# Reading a minibinder's interface with a universal stress protein

One serine on a target strand meets the starting binder in several ways: it pairs with a binder strand, hydrogen-bonds to an arginine and lies against a phenylalanine. The target is a universal stress protein A (UpsA) domain protein from Halorhabdus.

Target sequence: MGETILLPVDESPLSARAIEFAGREHPEATVHLLHALDQVESNYDFDGTSLSASPDGQSGRIIENGRRVLADARESAAATGLDVAATELASGRPASQITTYAAEHGVDHIVMGSHGRTGLSRILLGSVTERVLRNSTVPVTVVR

Starting 66-residue minibinder: PTFLEVIEMVNKKYEGVEASVEGGRLYVDAAGVKFSSSEAILKKLFKTPEEQLNAAEVLVKLLKAN

In silico complex, binder last:
Amino acid sequence: MGETILLPVDESPLSARAIEFAGREHPEATVHLLHALDQVESNYDFDGTSLSASPDGQSGRIIENGRRVLADARESAAATGLDVAATELASGRPASQITTYAAEHGVDHIVMGSHGRTGLSRILLGSVTERVLRNSTVPVTVVR
Amino acid sequence: PTFLEVIEMVNKKYEGVEASVEGGRLYVDAAGVKFSSSEAILKKLFKTPEEQLNAAEVLVKLLKAN
Repeated sequence: MGETILLPVDESPLSARAIEFAGREHPEATVHLLHALDQVESNYDFDGTSLSASPDGQSGRIIENGRRVLADARESAAATGLDVAATELASGRPASQITTYAAEHGVDHIVMGSHGRTGLSRILLGSVTERVLRNSTVPVTVVR
Repeated sequence: PTFLEVIEMVNKKYEGVEASVEGGRLYVDAAGVKFSSSEAILKKLFKTPEEQLNAAEVLVKLLKAN
């Protein structure tokens, strides 16, 4: 196989399902895990010079939670036998971070959930997923 | 210290940490976790080298936590 797959992940159950899908359908792929620290949710990163605060501050909690999301995703990927070659916490707008990462890291395929952590079932696609689909230069598989 | 000097100080002080700027983004790689952020936004938030160094040290500590 030899493909490089980007798996953008968050706390949504759909991230776990995307990982399981990749493990089933692309068992020999090399995987990169990405968690974007969403600018909308990180208004206090912007308010804050919060990286200059103690690890107990607001930005410390956001980064620590992102690490946990990636650690959980790494464990899930390993459980399916996937080769996780990279993990990244990227501060910025999620759709931009996803599409930029794919372009810059030789990603062949993006596999992601249809919704983020809001999970509103009556809408077809979350706004991040919709923007990734519109802007990606590589194939995107959306997992429901 | 300049922003470049802050990067060099972090790389020198912390074993297993690799910090760099590429394509307008700061990268800090520690313990198998890579953090990235916009250099322009970081310079806007952390205007003095002292603030930049403090932020980098907090980030390294957070990235190395398991």

No binding experiment supports what follows; structures and outcomes alike are predictions.

That serine is target Ser91, and the binder's third strand runs alongside it and target Leu89. Each variant makes substitutions in the reference, the best binder so far, which changes only when a variant outranks it.

## Variant 1

Q: How do Gly32→Asn and Lys34→Tyr fare together?

A: The pair is predicted to be deleterious. In the reference, loop residue Gly32 and strand residue Lys34 hydrogen-bond through their backbones to target Thr87 and Leu89, respectively. The variant has no reliable pose; losing glycine's flexibility may strain the entry into the strand.

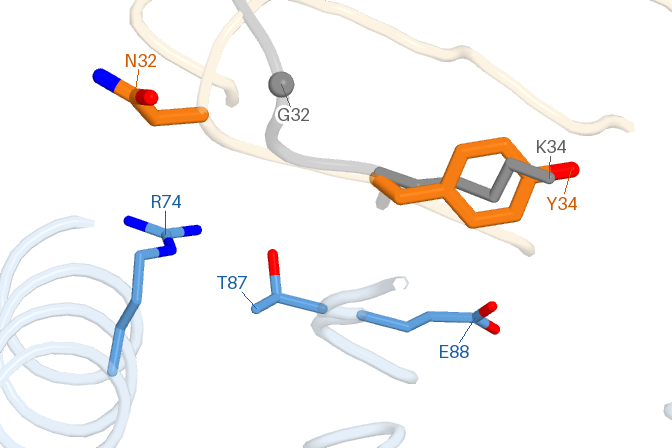
Gly32→Asn and Lys34→Tyr on the earlier pose, with old side chains gray, new ones orange and target Arg74, Thr87 and Glu88 blue. Only one of the repeated predictions is pictured each time, with dashes for its possible hydrogen bonds; the text follows the consensus of the predictions, so the two can differ.

## Variant 2

Q: What follows from Lys34→Arg with Ser36→Glu?

A: Predicted binding is weaker. Binder Ser36 pairs with target Leu89 and Ser91 and hydrogen-bonds to Glu88. A glutamate could repel that acid, though the new placement is uncertain and neither substitution is isolated.

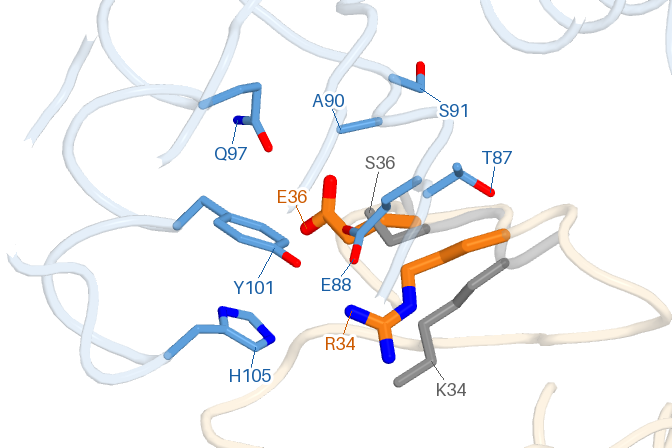
Lys34→Arg and Ser36→Glu on the earlier pose, near target Thr87, Glu88 and Ser91.

## Variant 3

Q: Where do Arg25→Thr and Lys44→Met leave the design?

A: It ranks lower. Arg25, on the binder's second strand, hydrogen-bonds to target Gln97 and the Ser91 backbone, whereas binder Lys44 only grazes target Phe46. Threonine is probably too short for those bonds, but no dependable pose confirms this.

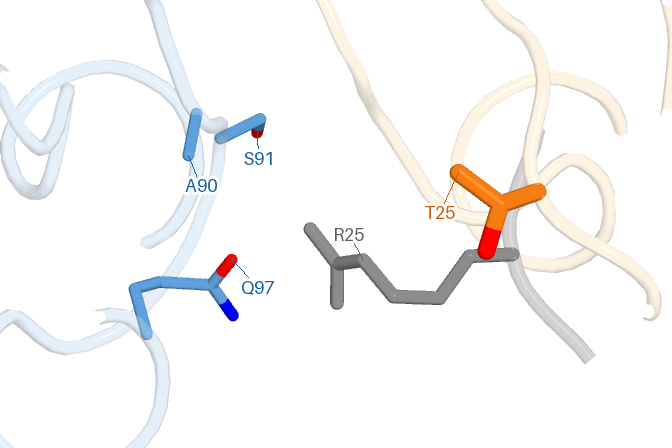
Arg25→Thr beside target Ala90, Ser91 and Gln97.

## Variant 4

Q: What is the effect of Leu62→Met plus Ala65→Met?

A: The calculation disfavors them. Leu62, in the binder's third helix, rests against target Pro55, Gly60 and Ile63, while binder Ala65 skims target Arg67. The new contacts are unresolved; flexible methionine may fit leucine's patch less snugly.

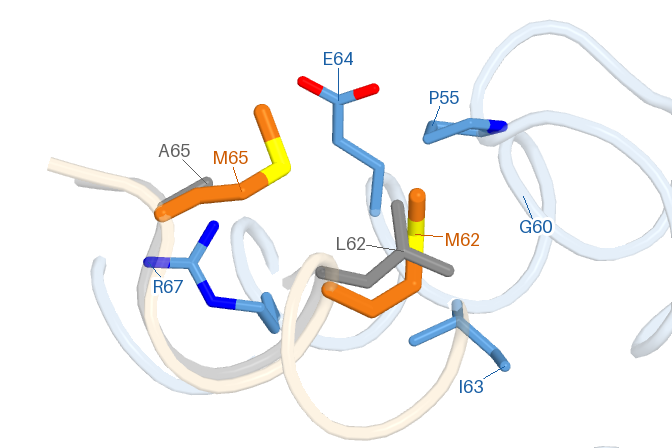
Leu62→Met and Ala65→Met on the earlier pose, with target Pro55, Gly60, Ile63 and Arg67.

## Variant 5

Q: How does Arg25→Phe do alone?

A: It is predicted to be harmful. Phenylalanine's ring cannot donate arginine's hydrogen bonds to target Ser91 and Gln97, which plausibly explains why no convincing complex emerges.

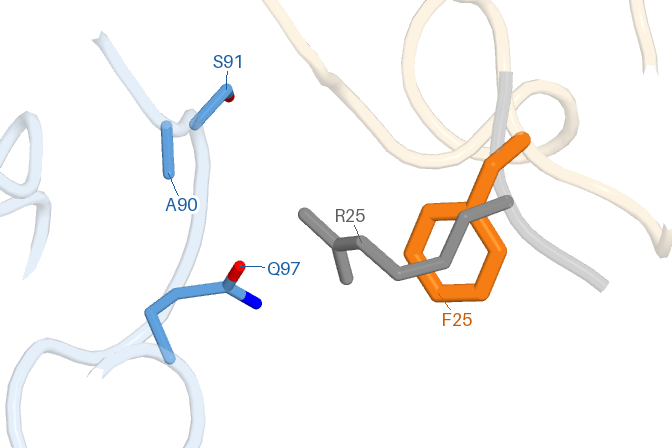
Arg25→Phe near target Ala90, Ser91 and Gln97.

## Variant 6

Q: What happens with Phe35→Ile and Leu62→Ile?

A: The variant ranks lower. From the binder's pairing strand, Phe35 leans on target Leu37 and Ser91, while binder Leu62 covers the patch around target Ile63. Both positions stay hydrophobic, yet the pose becomes uncertain, suggesting that shape matters at one or both.

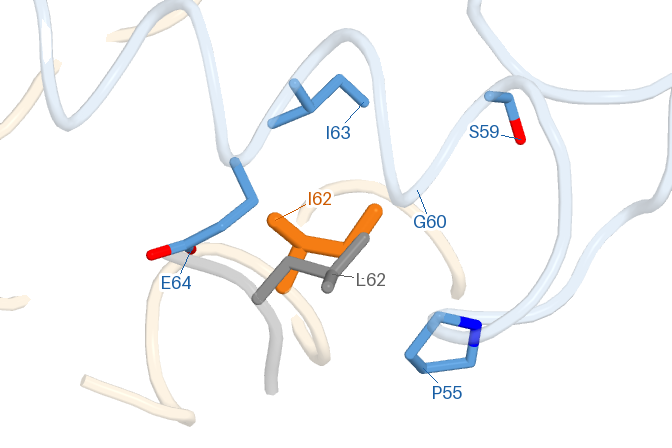
Leu62→Ile with target Pro55, Gly60 and Ile63.

## Variant 7

Q: How are Ser37→Leu and Ala55→Asn judged?

A: Together they weaken predicted binding. Binder Ser37 and Ala55 only brush target Ser91 and Leu51, respectively. Larger side chains might crowd the interface, but such faint contacts and an unsettled pose explain little.

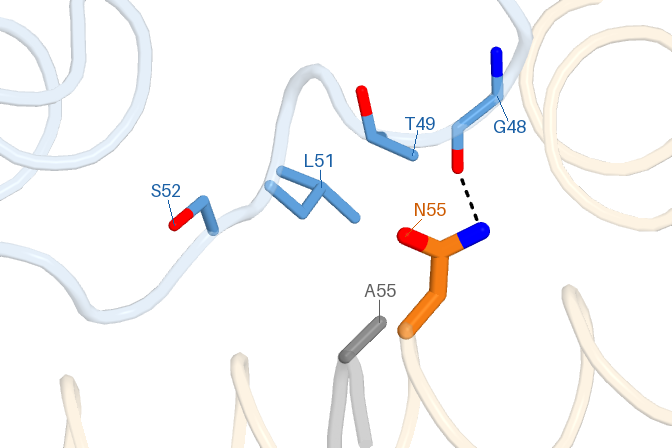
Ala55→Asn near target Thr49, Leu51 and Ser52.

## Variant 8

Q: What comes of Arg25→Tyr with Lys34→His?

A: The combination is predicted to be deleterious. Tyrosine probably cannot reproduce arginine's bonds to target Ser91 and Gln97. Histidine could in principle keep the backbone pairing with target Leu89, but the binder cannot be placed reliably.

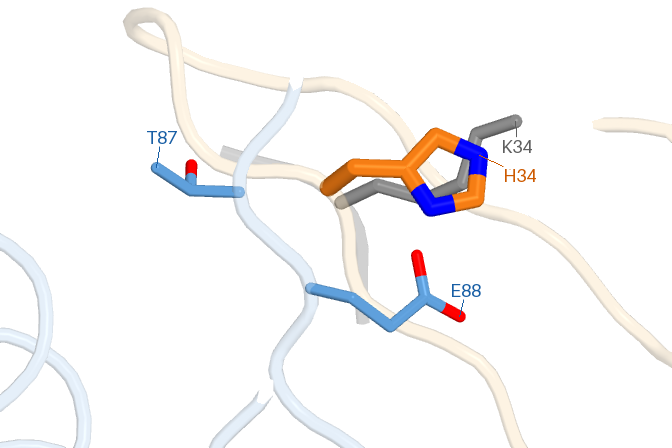
Lys34→His beside target Thr87 and Glu88.

## Variant 9

Q: How do Phe46→Leu and Leu63→Ile compare with the reference?

A: They rank below it. The binder's loop residue Phe46 lies against target Leu51, and its Leu63 just reaches target Arg67. Removing the ring or putting a β-branched residue in the helix could be responsible; no trustworthy pose distinguishes these.

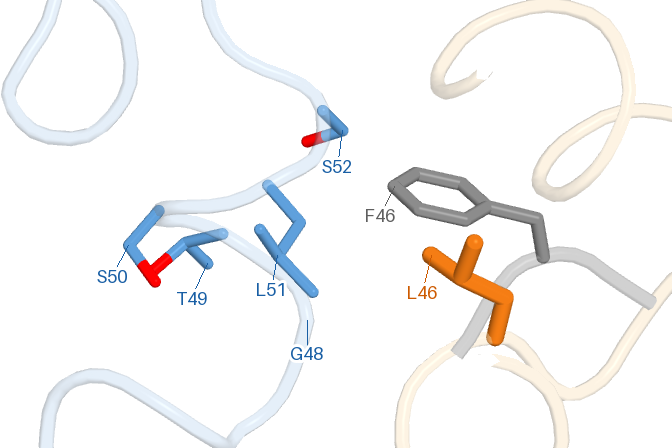
Phe46→Leu near target Ser50, Leu51 and Ser52.

## Variant 10

Q: What does Ile41→Asp do?

A: Predicted binding is far stronger, and this variant becomes the reference. Ile41, in the binder's second helix, has no steady target contact, whereas aspartate settles against target Ser91 and Gly92. A short polar side chain may suit this polar spot better.

The pose also shifts. Binder Leu45 gains contacts with target Ser59, Ile62 and Ile63, while binder Phe46 leaves target Leu51 and binder Leu62 leaves target Pro55. Some of the benefit may come from this rearrangement.

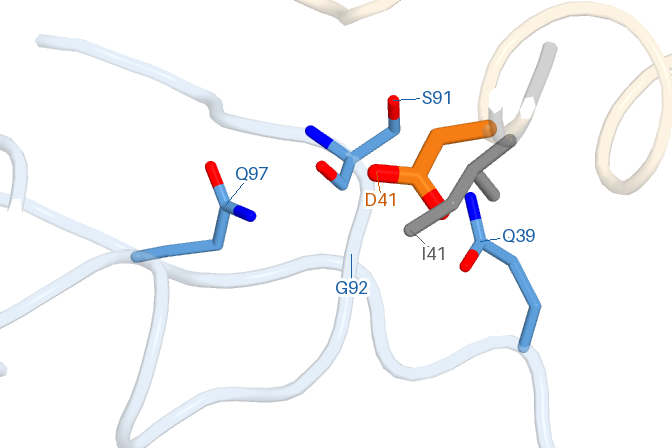
Ile41→Asp, with the old binder laid onto the new pose, near target Gln39, Ser91, Gly92 and Gln97.

## Variant 11

Q: What is the verdict on Phe35→Arg?

A: It is predicted to be very harmful. The ring that meets target Leu37 and Ser91 gives way to a flexible, charged chain, and no credible pose remains. Partly burying that charge is probably costly.

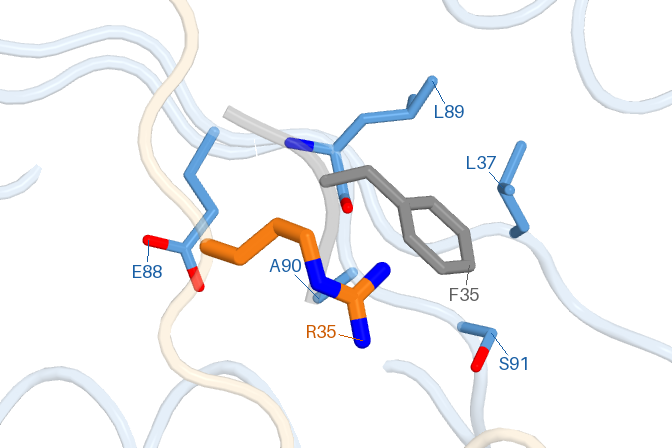
Phe35→Arg on the earlier pose, with target Leu37, Leu89 and Ser91.

## Variant 12

Q: How do Asp41→Ser and Asn66→Val perform?

A: They are disfavored by the calculation. Binder Ser41 still touches target Ser91 but no longer Gly92. The binder's last residue grazes target Arg67 either way, while neighboring Ala65 loses its contact with that arginine. Aspartate's reach or charge may matter, though either substitution could contribute.

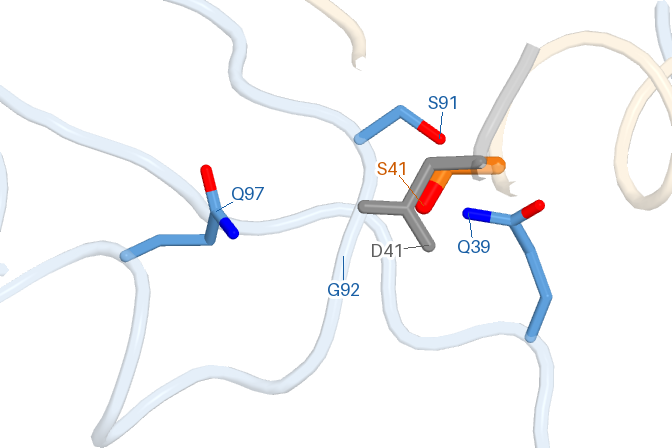
Asp41→Ser beside target Gln39, Ser91 and Gly92.

## Variant 13

Q: What results from Ser36→Ile plus Leu63→Trp?

A: The design ranks far lower. Isoleucine lacks the hydroxyl that serine can offer target Glu88, and tryptophan adds bulk where leucine lightly touches target Arg67 and Leu89. Either might account for the absence of a well-defined pose.

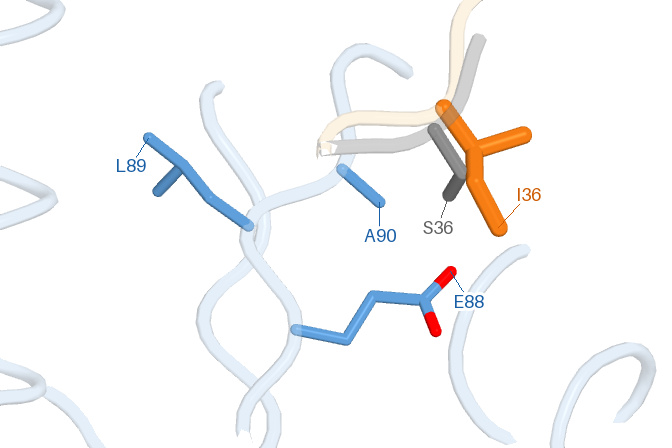
Ser36→Ile with target Glu88, Leu89 and Ala90.

## Variant 14

Q: Where do Lys34→Phe and Phe35→Ser rank?

A: They fall far below the reference. Binder Lys34 pairs with the backbone of target Thr87 and Leu89, and binder Phe35 covers target Leu37 and Ser91. The new arrangement is uncertain, but adjacent strand side chains point opposite ways, so a ring at 34 is unlikely to replace one at 35.

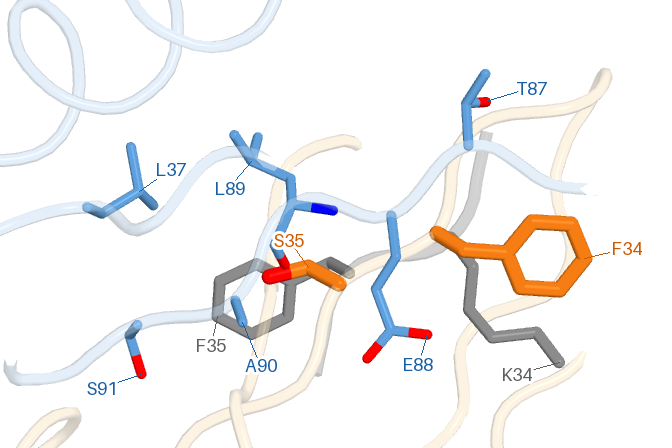
Lys34→Phe and Phe35→Ser on the earlier pose, near target Leu37, Thr87, Leu89 and Ser91.

## Variant 15

Q: What about Phe35→Met with Leu62→Met?

A: Predicted binding is much weaker. Binder Leu62 sits against target Gly60, Ile63 and Glu64, with a backbone hydrogen bond to Arg67. Methionine copies neither its branching nor the flat face of binder Phe35, which may be why no clear pose appears.

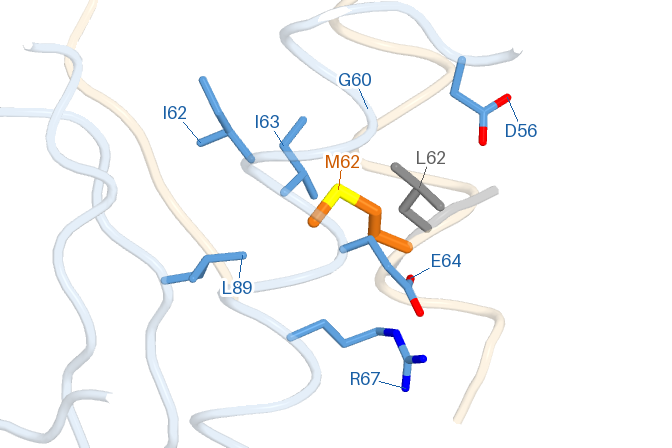
Leu62→Met on the earlier pose, with target Gly60, Ile63, Glu64 and Arg67.

## Variant 16

Q: How does Ser36→His fare by itself?

A: It is predicted to be strongly deleterious. Histidine keeps the backbone pairing with target Leu89 and Ser91 and touches Ala90, but loses the hydrogen bond to Glu88. Bonds from binder Arg25 to target Gln97 and binder Glu51 to target Ser59 also go. Binder Phe35 trades target Leu37 for Leu89, and binder Lys34 meets target Glu88. Pairing alone appears insufficient; serine's small size and hydroxyl probably matter.

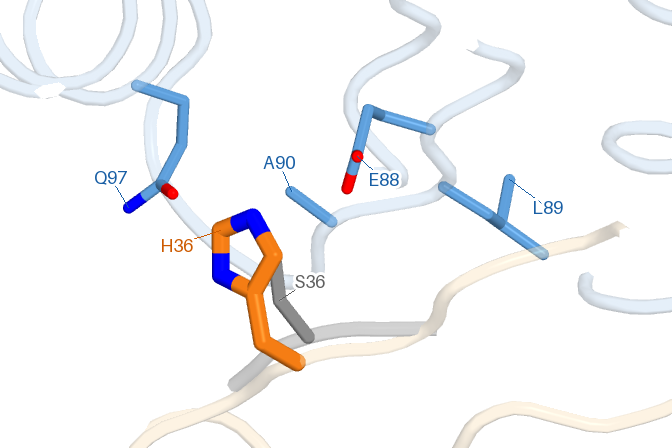
Ser36→His near target Glu88, Leu89, Ala90 and Gln97.

## Variant 17

Q: What do Lys34→Arg and Leu59→Ile bring?

A: They are predicted to be beneficial, and both join the reference. Binder Arg34 keeps the pairing with target Thr87 and Leu89 and now lies against Glu88, whose charge should suit it. Binder position 59 loses its faint contact with target Ile63.

As the pose shifts, binder Gly32 bonds to target Arg74 and binder Phe35 moves from target Leu37 to Leu89. Binder Arg25 loses its bond to target Gln97, and binder Ser36 its packing against target Glu88. Neither substitution is isolated, but arginine's presence here suggests that Ser36→Glu is the liability in variant 2.

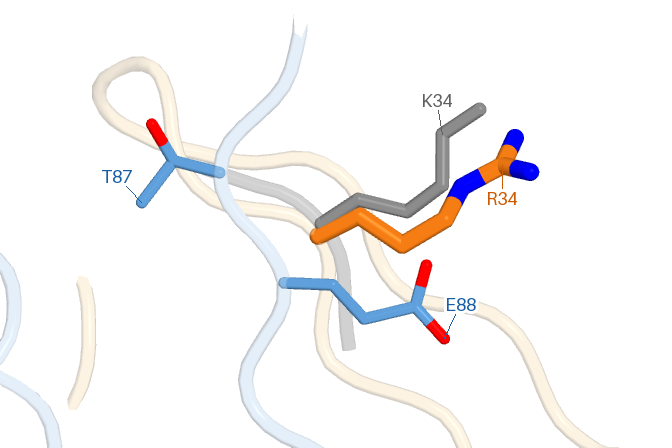
Lys34→Arg beside target Thr87 and Glu88.

## Variant 18

Q: What is the outcome of Ile7→Leu with Val33→Ile?

A: The calculation favors the pair, and both are kept. Binder Val33 only skims target Leu70, Thr87 and Leu89, whereas isoleucine nestles against Arg67 and Leu70 on the target helix. Binder Leu45 also gains contact with target Gln39. The extra carbon plausibly fills a gap, although position 7, with no steady target contact before or after, could act through the binder's fold.

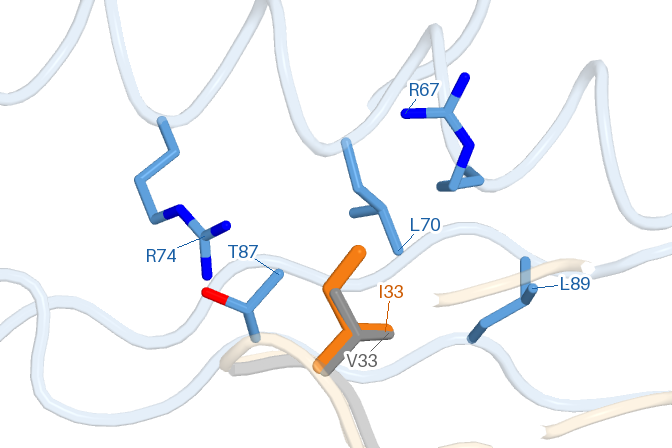
Val33→Ile with target Arg67, Leu70, Thr87 and Leu89.

## What this target wants

Variant 18 is the best overall and ranks far above the start, carrying Ile7→Leu, Val33→Ile, Lys34→Arg, Ile41→Asp and Leu59→Ile.

Final sequence: PTFLEVLEMVNKKYEGVEASVEGGRLYVDAAGIRFSSSEADLKKLFKTPEEQLNAAEVIVKLLKAN

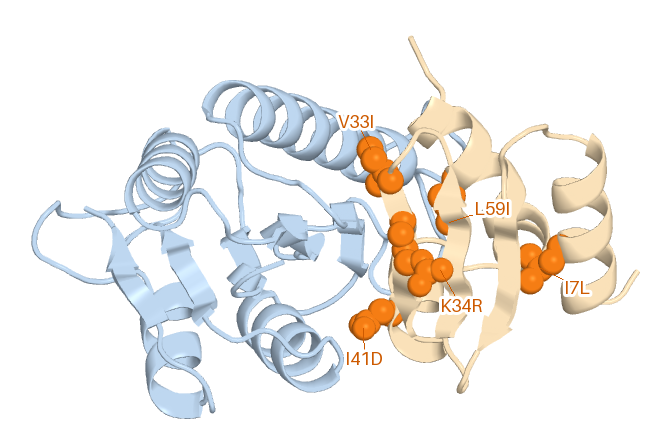
The final complex, with the target pale blue, the binder pale orange and side chains that differ from the start as orange spheres.

The predictions favor a binder strand paired with target Thr87, Leu89 and Ser91. Along it, the preferred design places hydrophobic Ile33 against the target helix, aromatic Phe35 on target Leu89, and both positive Arg34 and small, polar Ser36 at target Glu88.

Beyond the strand, binder Asp41 beside target Ser91 gives the clearest predicted gain. The binder's hydrophobic Leu45, Phe46, Val58 and Leu62 cover the surface around target Pro55, Ser59 and Ile63.

The calculations argue most directly against arginine at binder position 35, histidine at 36 and, in the starting pose, phenylalanine at 25. Paired substitutions add weaker warnings against other replacements at those positions, serine at 41, and methionine or isoleucine at 62.